# Stepwise mutation of a minibinder against ElaA

The starting design was a helical minibinder of 92 residues, modelled with its first helix lying across protein ElaA and its second and fourth helices adding contacts.

Target sequence: MVNWKVSKLSNLSATQLYELIQLRINVFVVEQNCPYSELDGKDLNEGVKHLIGTTKSGEVMAYARLLPPGVSYASPSIGRVIVKNTYRTGGMGHQLIAKSVSECEKTWPEQDITISAQQHLQSFYSQHGFKVIGEPYLEDSIPHLKMIRTAS

Starting binder: GEEKEILREFLSYLGRILYSVSVFGGEYSEEVKELIEKVRKEQKKLRKNPDGKSVVKVYEYALEKMKEIAPDLPEFIQFLKEYLEILKKKLQ

Computed backbone of the complex, before any changes:
């Protein structure tokens, strides 16, 4: 069972923040063998929410970063989608995105949600109501697609 | 040079695709972990001084294993095929 919590940066202890950043770097830079500056400055924006899924004992299983309107796009966005290696079963990736969408809708009601999705994940995000807008582009030398989920 | 940077970019593409299968591949996630470990070992060896034949070989290996392990994930297989073809064309 996953315990979901949404936190502001200021509500994380220094240790919690360190462990979160370590997880992001271990996944996006180390595990994916893709050197780039993972800390992009966006974490410092006041309205940013960190969606954290933990076990009963408090071990982090899953994470996503929820950006408010105006940070990357006019609308809110979801990024830094992580499922920790030992918990990558049973559709956890889908559960995380569904929860991320739900939290965005709760936090910023009646707003679209915009993402910059790695191109090979187009079908995955489409299952959550995102649709491609425009042409592919490179972000950190990786092909991406802008996708938008329209507010209900 | 320029060729080596292109080769490093293609190694990174491979890593991101395989990570995505490990997270979003459902029932295939465990078998893909073994594939990822083998590919990562080759990526680490190659990143310092990559060569075209070796990077193509790692892609071909990954594509072949994905077809064997996860035939029901056609989009990931198709992306590996596309990137392999693009890589081969850039090396001509």
């Amino acid at each position: 069972m996953v315990n979901w919590k949404v936190s502001k940066l200021s509500n994380l202890s220094a240790t919690q923040l360190y462990e979160l950043i370590q997880l992001r770097i271990n996944v996006f830079v180390v595990e994916q063998n893709c050197p780039y500056s993972e800390l992009d400055g966006k974490d410092l924006n006041e309205g940013v929410k960190h969606l954290i899924g933990t076990t009963k004992s408090g071990e982090v299983m899953a994470y996503a970063r929820l950006l408010p309107p105006g940070v990357s796009y006019a609308s809110p966005s979801i990024g830094r989608v992580i499922v920790k290696n030992t918990y990558r079963t049973g559709g956890m990736g889908h559960q995380l995105i569904a929860k991320s969408v739900s939290e965005c809708e709760k936090t910023w009601p009646e707003q679209d949600i915009t993402i910059s999705a790695q191109q090979h994940l187009q079908s995955f995000y489409s299952q959550h109501g995102f649709k491609v807008i425009g042409e592919p582009y490179l972000e950190d030398s990786i092909p991406h697609l802008k996708m938008i989920r329209t507010a209900s | 040079g320029e060729e080596k940077e292109i080769l490093r970019e293609f190694l990174s593409y491979l890593g991101r695709i395989l990570y995505s299968v490990s997270v979003f591949g459902g029932e295939y996630s465990e078998e893909v972990k073994e594939l990822i470990e083998k590919v990562r070992k080759e990526q680490k060896k190659l990143r310092k001084n990559p060569d075209g034949k070796s990077v193509v070989k790692v892609y071909e290996y990954a594509l072949e294993k994905m077809k064997e392990i996860a035939p029901d994930l056609p989009e990931f297989i198709q992306f590996l095929k596309e990137y392999l073809e693009i890589l081969k064309k850039k090396l001509q």

Along helix 1, binder Glu9 and Tyr13 met the target's Ser141, binder Arg16 and Tyr19 met its Gln32, and binder Ser22 and Val23 met its Arg88. Binder Phe24 rested against target Leu121 and Phe124. Helix 2 reached target Glu31, Asn33 and Pro35, while helix 4 lay near target His120, Ser123 and Pro143.

All structures and effects on binding described here were computed, not measured. Each step mutated the template, meaning the best design up to that point.

## Step 1: Arg16Lys

The calculation was indifferent to Arg16Lys in helix 1, and the template stayed unchanged. Lysine kept arginine's hydrogen bond to target Gln32 and its packing against Gln32, Cys34 and Ile142, losing only Gln118. One long, positive side chain apparently stood in for the other.

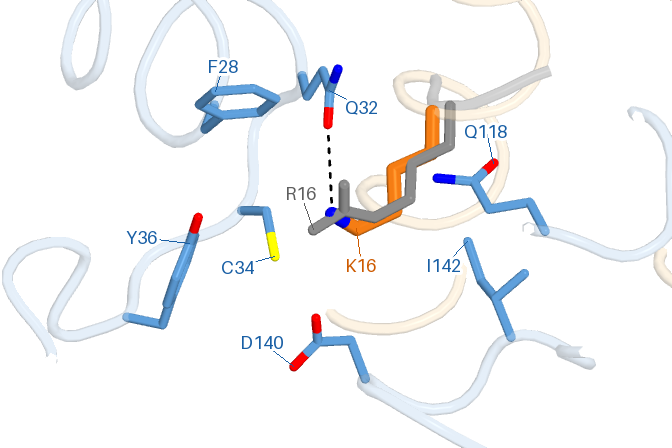
Arg16Lys near target Gln32, Cys34, Gln118 and Ile142, with the old side chain gray, the new one orange and target residues blue. Throughout, dashed lines are the polar contacts of just the one model drawn; only those that persist from model to model count as bonds in the text.

## Step 2: Ser20Glu

Ser20Glu, also in helix 1, was disfavored by the calculation and dropped. Serine had hydrogen-bonded to target His120 and touched Leu121. The mutant could not be placed reliably, so it remained an inference that glutamate was too long or too charged for the site.

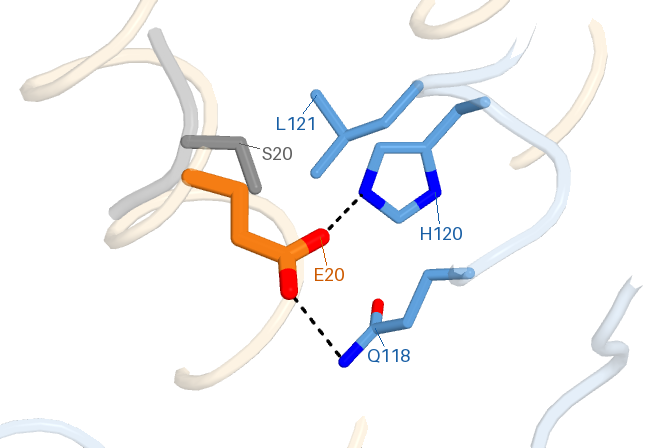
Ser20Glu beside target Gln118, His120 and Leu121.

## Step 3: Tyr13Lys

The calculation strongly favored Tyr13Lys in helix 1, and this variant became the template. Tyrosine had lain against target Ser141, Ile142 and Pro143 while hydrogen-bonding to the Ser141 backbone. Lysine retained that bond and the Ile142 contact. Reduced packing did not explain the gain, though attraction to the nearby target Asp140 may have contributed.

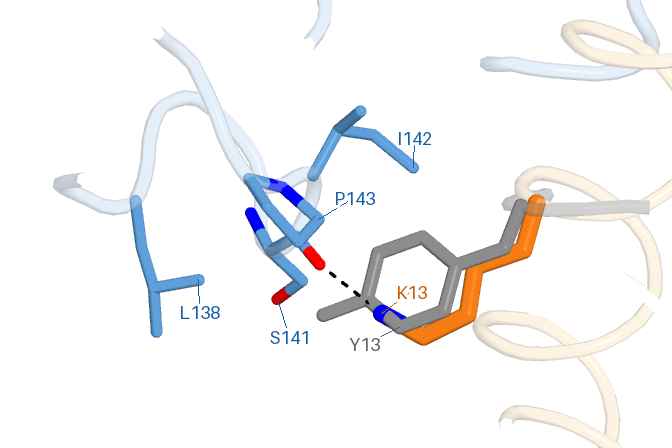
Tyr13Lys with target Leu138, Ser141, Ile142 and Pro143.

## Step 4: Leu11Gln and Ile17Gln

Made together in helix 1, Leu11Gln and Ile17Gln were disfavored and left behind. Position 11 only grazed the target before and after, whereas position 17 exchanged packing against target His120 for glancing contact with Gln118 and His120. Binder Tyr19 and Arg47 also lost hydrogen bonds to the backbones of target Val83 and Asn33, respectively. Either replacement of a hydrophobic side chain by an amide could have been responsible.

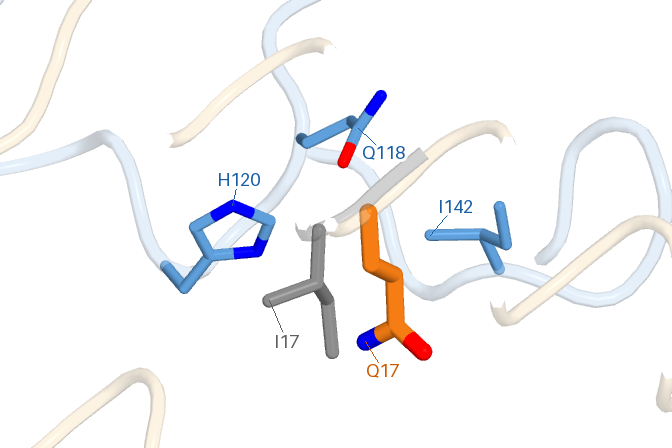
Ile17Gln near target Gln118, His120 and Ile142.

## Step 5: Ile17Trp

Ile17Trp was neither favored nor disfavored, so isoleucine stayed. Tryptophan gave up the contact with target His120 and found no stable partner, but binder Ser20 and Glu75 now packed against that histidine. Such gains may have offset the losses, which included binder Phe24's contact with target Gly93.

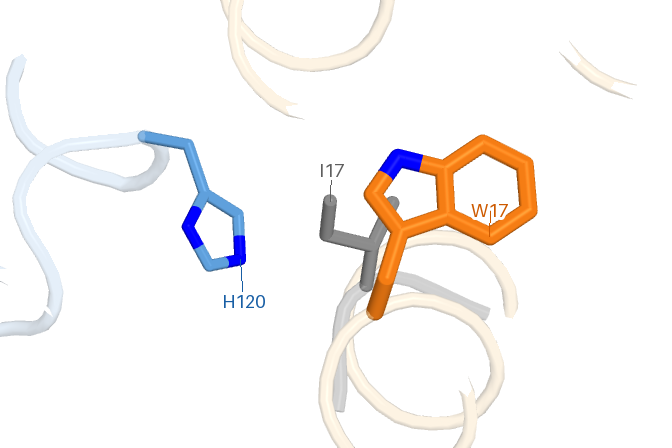
Ile17Trp beside target His120.

## Step 6: Tyr83Asp

Tyr83Asp in helix 4 was strongly disfavored and was not kept. The tyrosine had rested on target Pro143, while aspartate made no lasting contact. Binder Tyr19 and Arg47 again lost their bonds to the backbones of target Val83 and Asn33. Lost ring packing, a negative charge near a nonpolar patch, or both might account for the penalty.

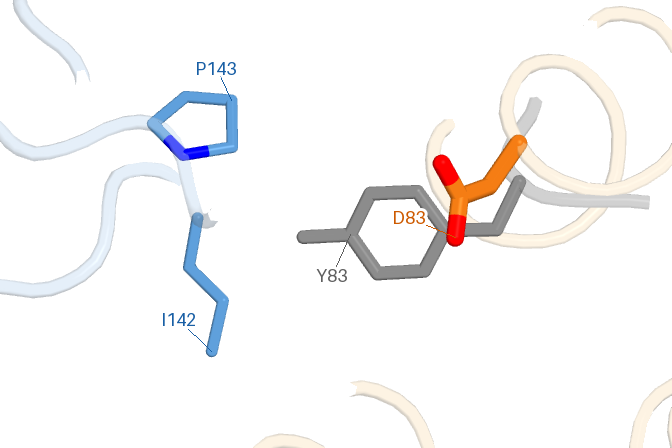
Tyr83Asp with target Ile142 and Pro143.

## Step 7: Ile17Ser

The calculation disfavored Ile17Ser, leaving the template as it was. Serine only brushed target His120, and binder Lys13 and Tyr19 lost hydrogen bonds to the backbones of target Ser141 and Val81. Since tryptophan had been tolerated without steady contact, hydrophobic character at position 17 seemed to matter more than touching His120.

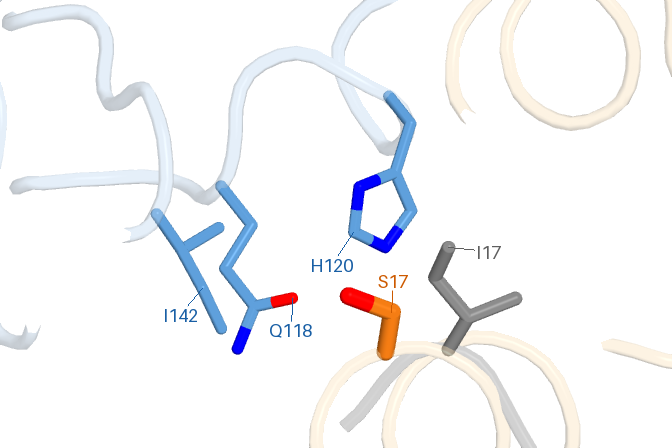
Ile17Ser among target Gln118, His120 and Ile142.

## Step 8: Arg16Val and Gln43Val

Arg16Val in helix 1 and Gln43Val in helix 2 were jointly favored, and both entered the template. In the preceding template, Arg16 had formed a salt bridge with target Asp140 and touched Gln32, Cys34, Gln118 and Ile142. Valine kept only Gln32. Binder Val43 settled against target Asn33, which glutamine had scarcely reached, and binder Ser20 gained a hydrogen bond to target Gln118.

The shorter residue at position 16 may have freed Gln118 for that bond, but neither mutation was tested alone.

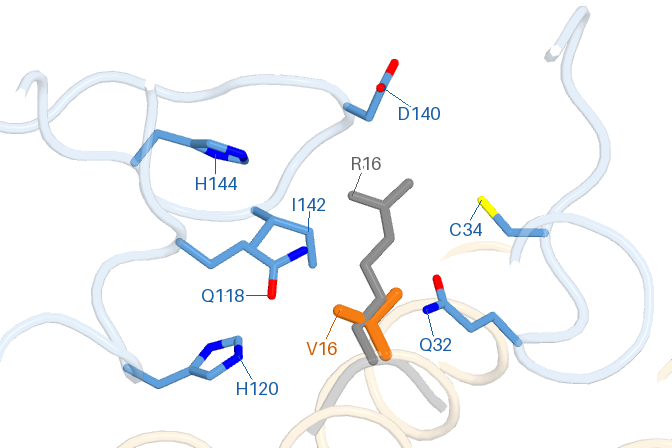
Arg16Val near target Gln32, Cys34, Gln118, Asp140 and Ile142.

## Step 9: Tyr19Trp

Tyr19Trp in helix 1 was heavily disfavored and discarded. Tyrosine had fitted among target Val27, Glu31, Gln32 and Arg88, hydrogen-bonding to the backbones of Val81 and Val83. Tryptophan packed against target Val27, Phe28 and Gln32 but lacked those bonds. Its bulkier ring probably could not put a polar group where the hydroxyl had been.

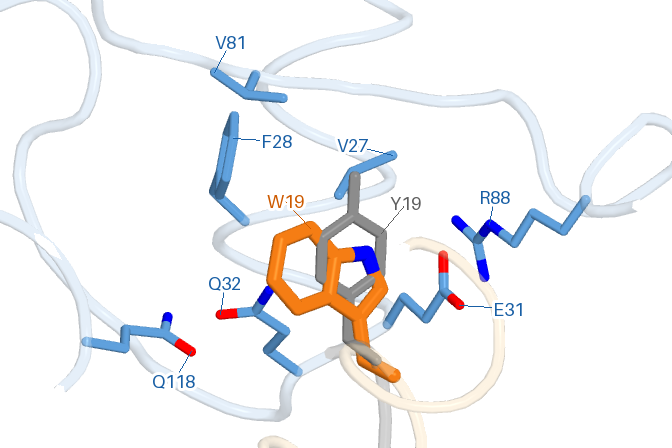
Tyr19Trp with target Val27, Phe28, Gln32, Val81 and Arg88.

## Step 10: Tyr19Phe

The calculation strongly disfavored Tyr19Phe, and tyrosine was retained. No dependable pose emerged for the mutant. Because phenylalanine lacks only the hydroxyl, the result supported the inference that tyrosine's bonds to the target backbone anchored this helix.

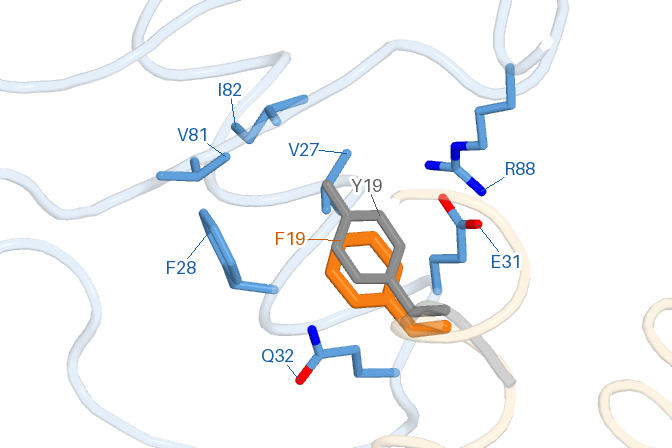
Tyr19Phe near target Val27, Gln32, Val81, Ile82 and Arg88.

## Step 11: Ser22Asp and Tyr83Gln

The pairing of Ser22Asp in helix 1 with Tyr83Gln in helix 4 was favored and carried forward. Serine's hydrogen bond to target Arg88 became a salt bridge with added packing, although aspartate also sat near the like charge of target Glu31. Binder Gln83 made only faint contact with target Pro143.

The salt bridge was a plausible source of the gain, but its effect was not isolated. Losing the ring at position 83 was acceptable in this combination, hinting that step 6 had partly reflected aspartate itself.

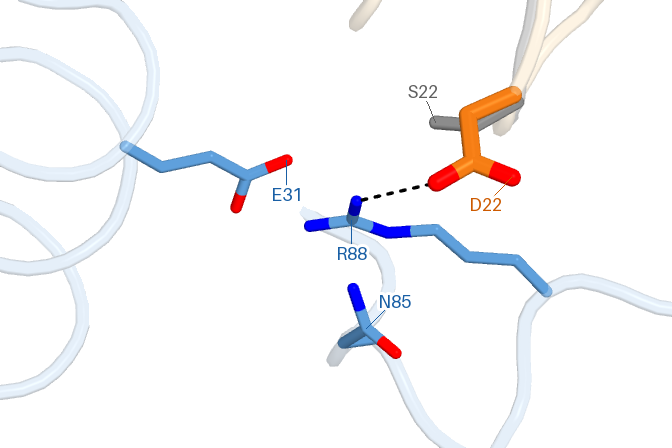
Ser22Asp beside target Glu31, Asn85 and Arg88.

## Step 12: Phe76Leu

Phe76Leu in helix 4 was disfavored by a wide margin and set aside. Phenylalanine had covered target His120 and Leu121, whereas leucine hardly reached His120. The neighboring binder Glu75 also lost its packing against target Ser123. This surface appeared to need the reach and flat face of the ring.

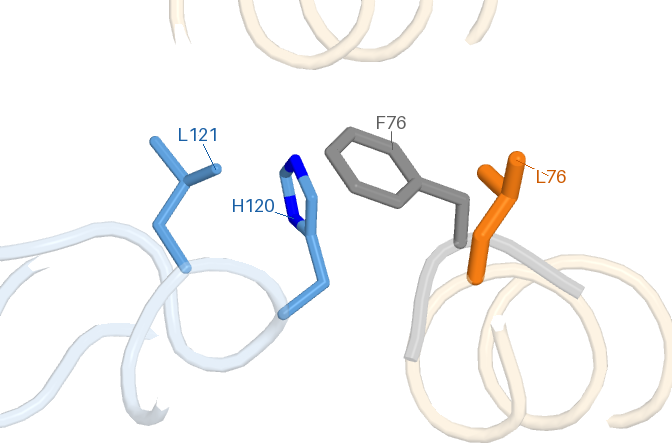
Phe76Leu with target His120 and Leu121.

## Step 13: Glu27Leu and Val43Glu

Glu27Leu, in the loop after helix 1, and Val43Glu in helix 2 were strongly disfavored together, and neither was kept. Glu27 had only skimmed target Gly90, while Val43 had leaned on target Asn33. The mutant's placement was too uncertain for its contacts to explain the result or separate the mutations.

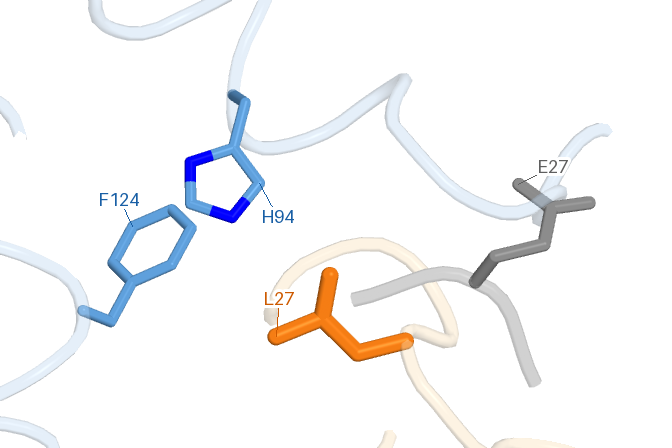
Glu27Leu near target His94 and Phe124, with the old binder superimposed on the new pose.

## Step 14: Tyr28Asn

The calculation favored Tyr28Asn, in the same loop, and it joined the template. Tyrosine had touched target Thr89, but asparagine had no consistent partner. Farther away, binder Lys13 regained its bond to the target Ser141 backbone, lost in step 11. Local contacts did not explain the improvement; asparagine may have suited the loop's shape better.

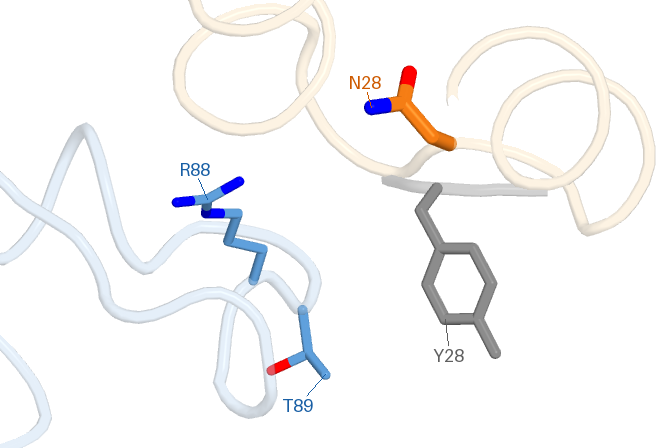
Tyr28Asn beside target Arg88 and Thr89.

## Step 15: Gly15Asn and Asp22Tyr

Gly15Asn and Asp22Tyr, combined in helix 1, were strongly disfavored and not adopted. Gly15 had lain just within reach of target Gln32, and Asp22 had paired with target Arg88. The mutant gave no trustworthy pose. Removal of the negative charge or crowding by either larger side chain could have caused the penalty.

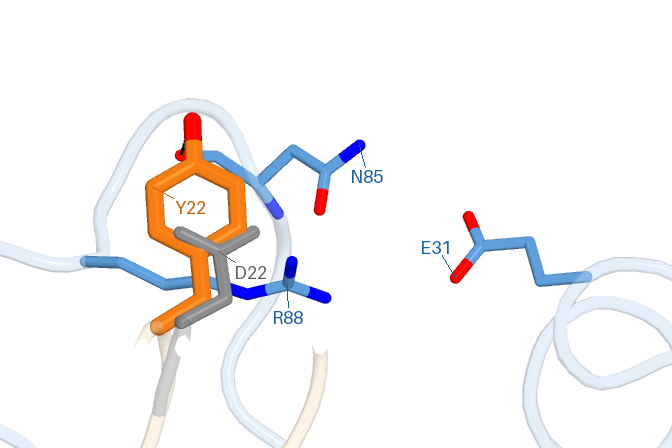
Asp22Tyr with target Glu31, Asn85 and Arg88.

## The final design and what ElaA wants

The best design was the template from step 14, carrying Tyr13Lys, Arg16Val, Ser22Asp, Tyr28Asn, Gln43Val and Tyr83Gln. The calculation strongly favored it over the start, and its interface was predicted with confidence.

Final binder: GEEKEILREFLSKLGVILYSVDVFGGENSEEVKELIEKVRKEVKKLRKNPDGKSVVKVYEYALEKMKEIAPDLPEFIQFLKEQLEILKKKLQ

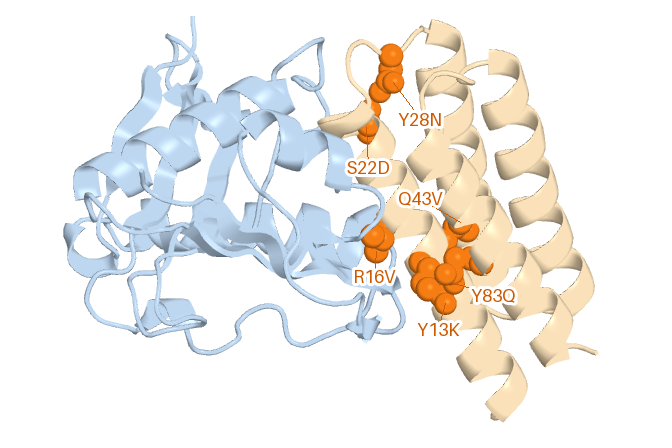
The final complex, with the target pale blue, the binder pale orange and side chains that differ from the start as orange spheres.

The predictions favored a binder with tyrosine at position 19, bonding to the backbones of target Val81 and Val83, and phenylalanine at 76, covering target His120 and Leu121. They preferred lysine to tyrosine at 13, a hydrophobic residue at 17, serine to glutamate at 20, and asparagine to tyrosine at 28. Valines at 16 and 43 were favored as a pair, as was aspartate at 22, facing target Arg88, with glutamine at 83. Binder Val23 and Phe24 supplied further hydrophobic contact but were never varied.

The predictions argued against replacing Tyr19 even with another aromatic residue, shrinking Phe76 to leucine, making position 17 small and polar, or placing an acid at 20 or 83. Glutamate at 43 and tyrosine at 22 were less certain liabilities, since each was disfavored only alongside another mutation.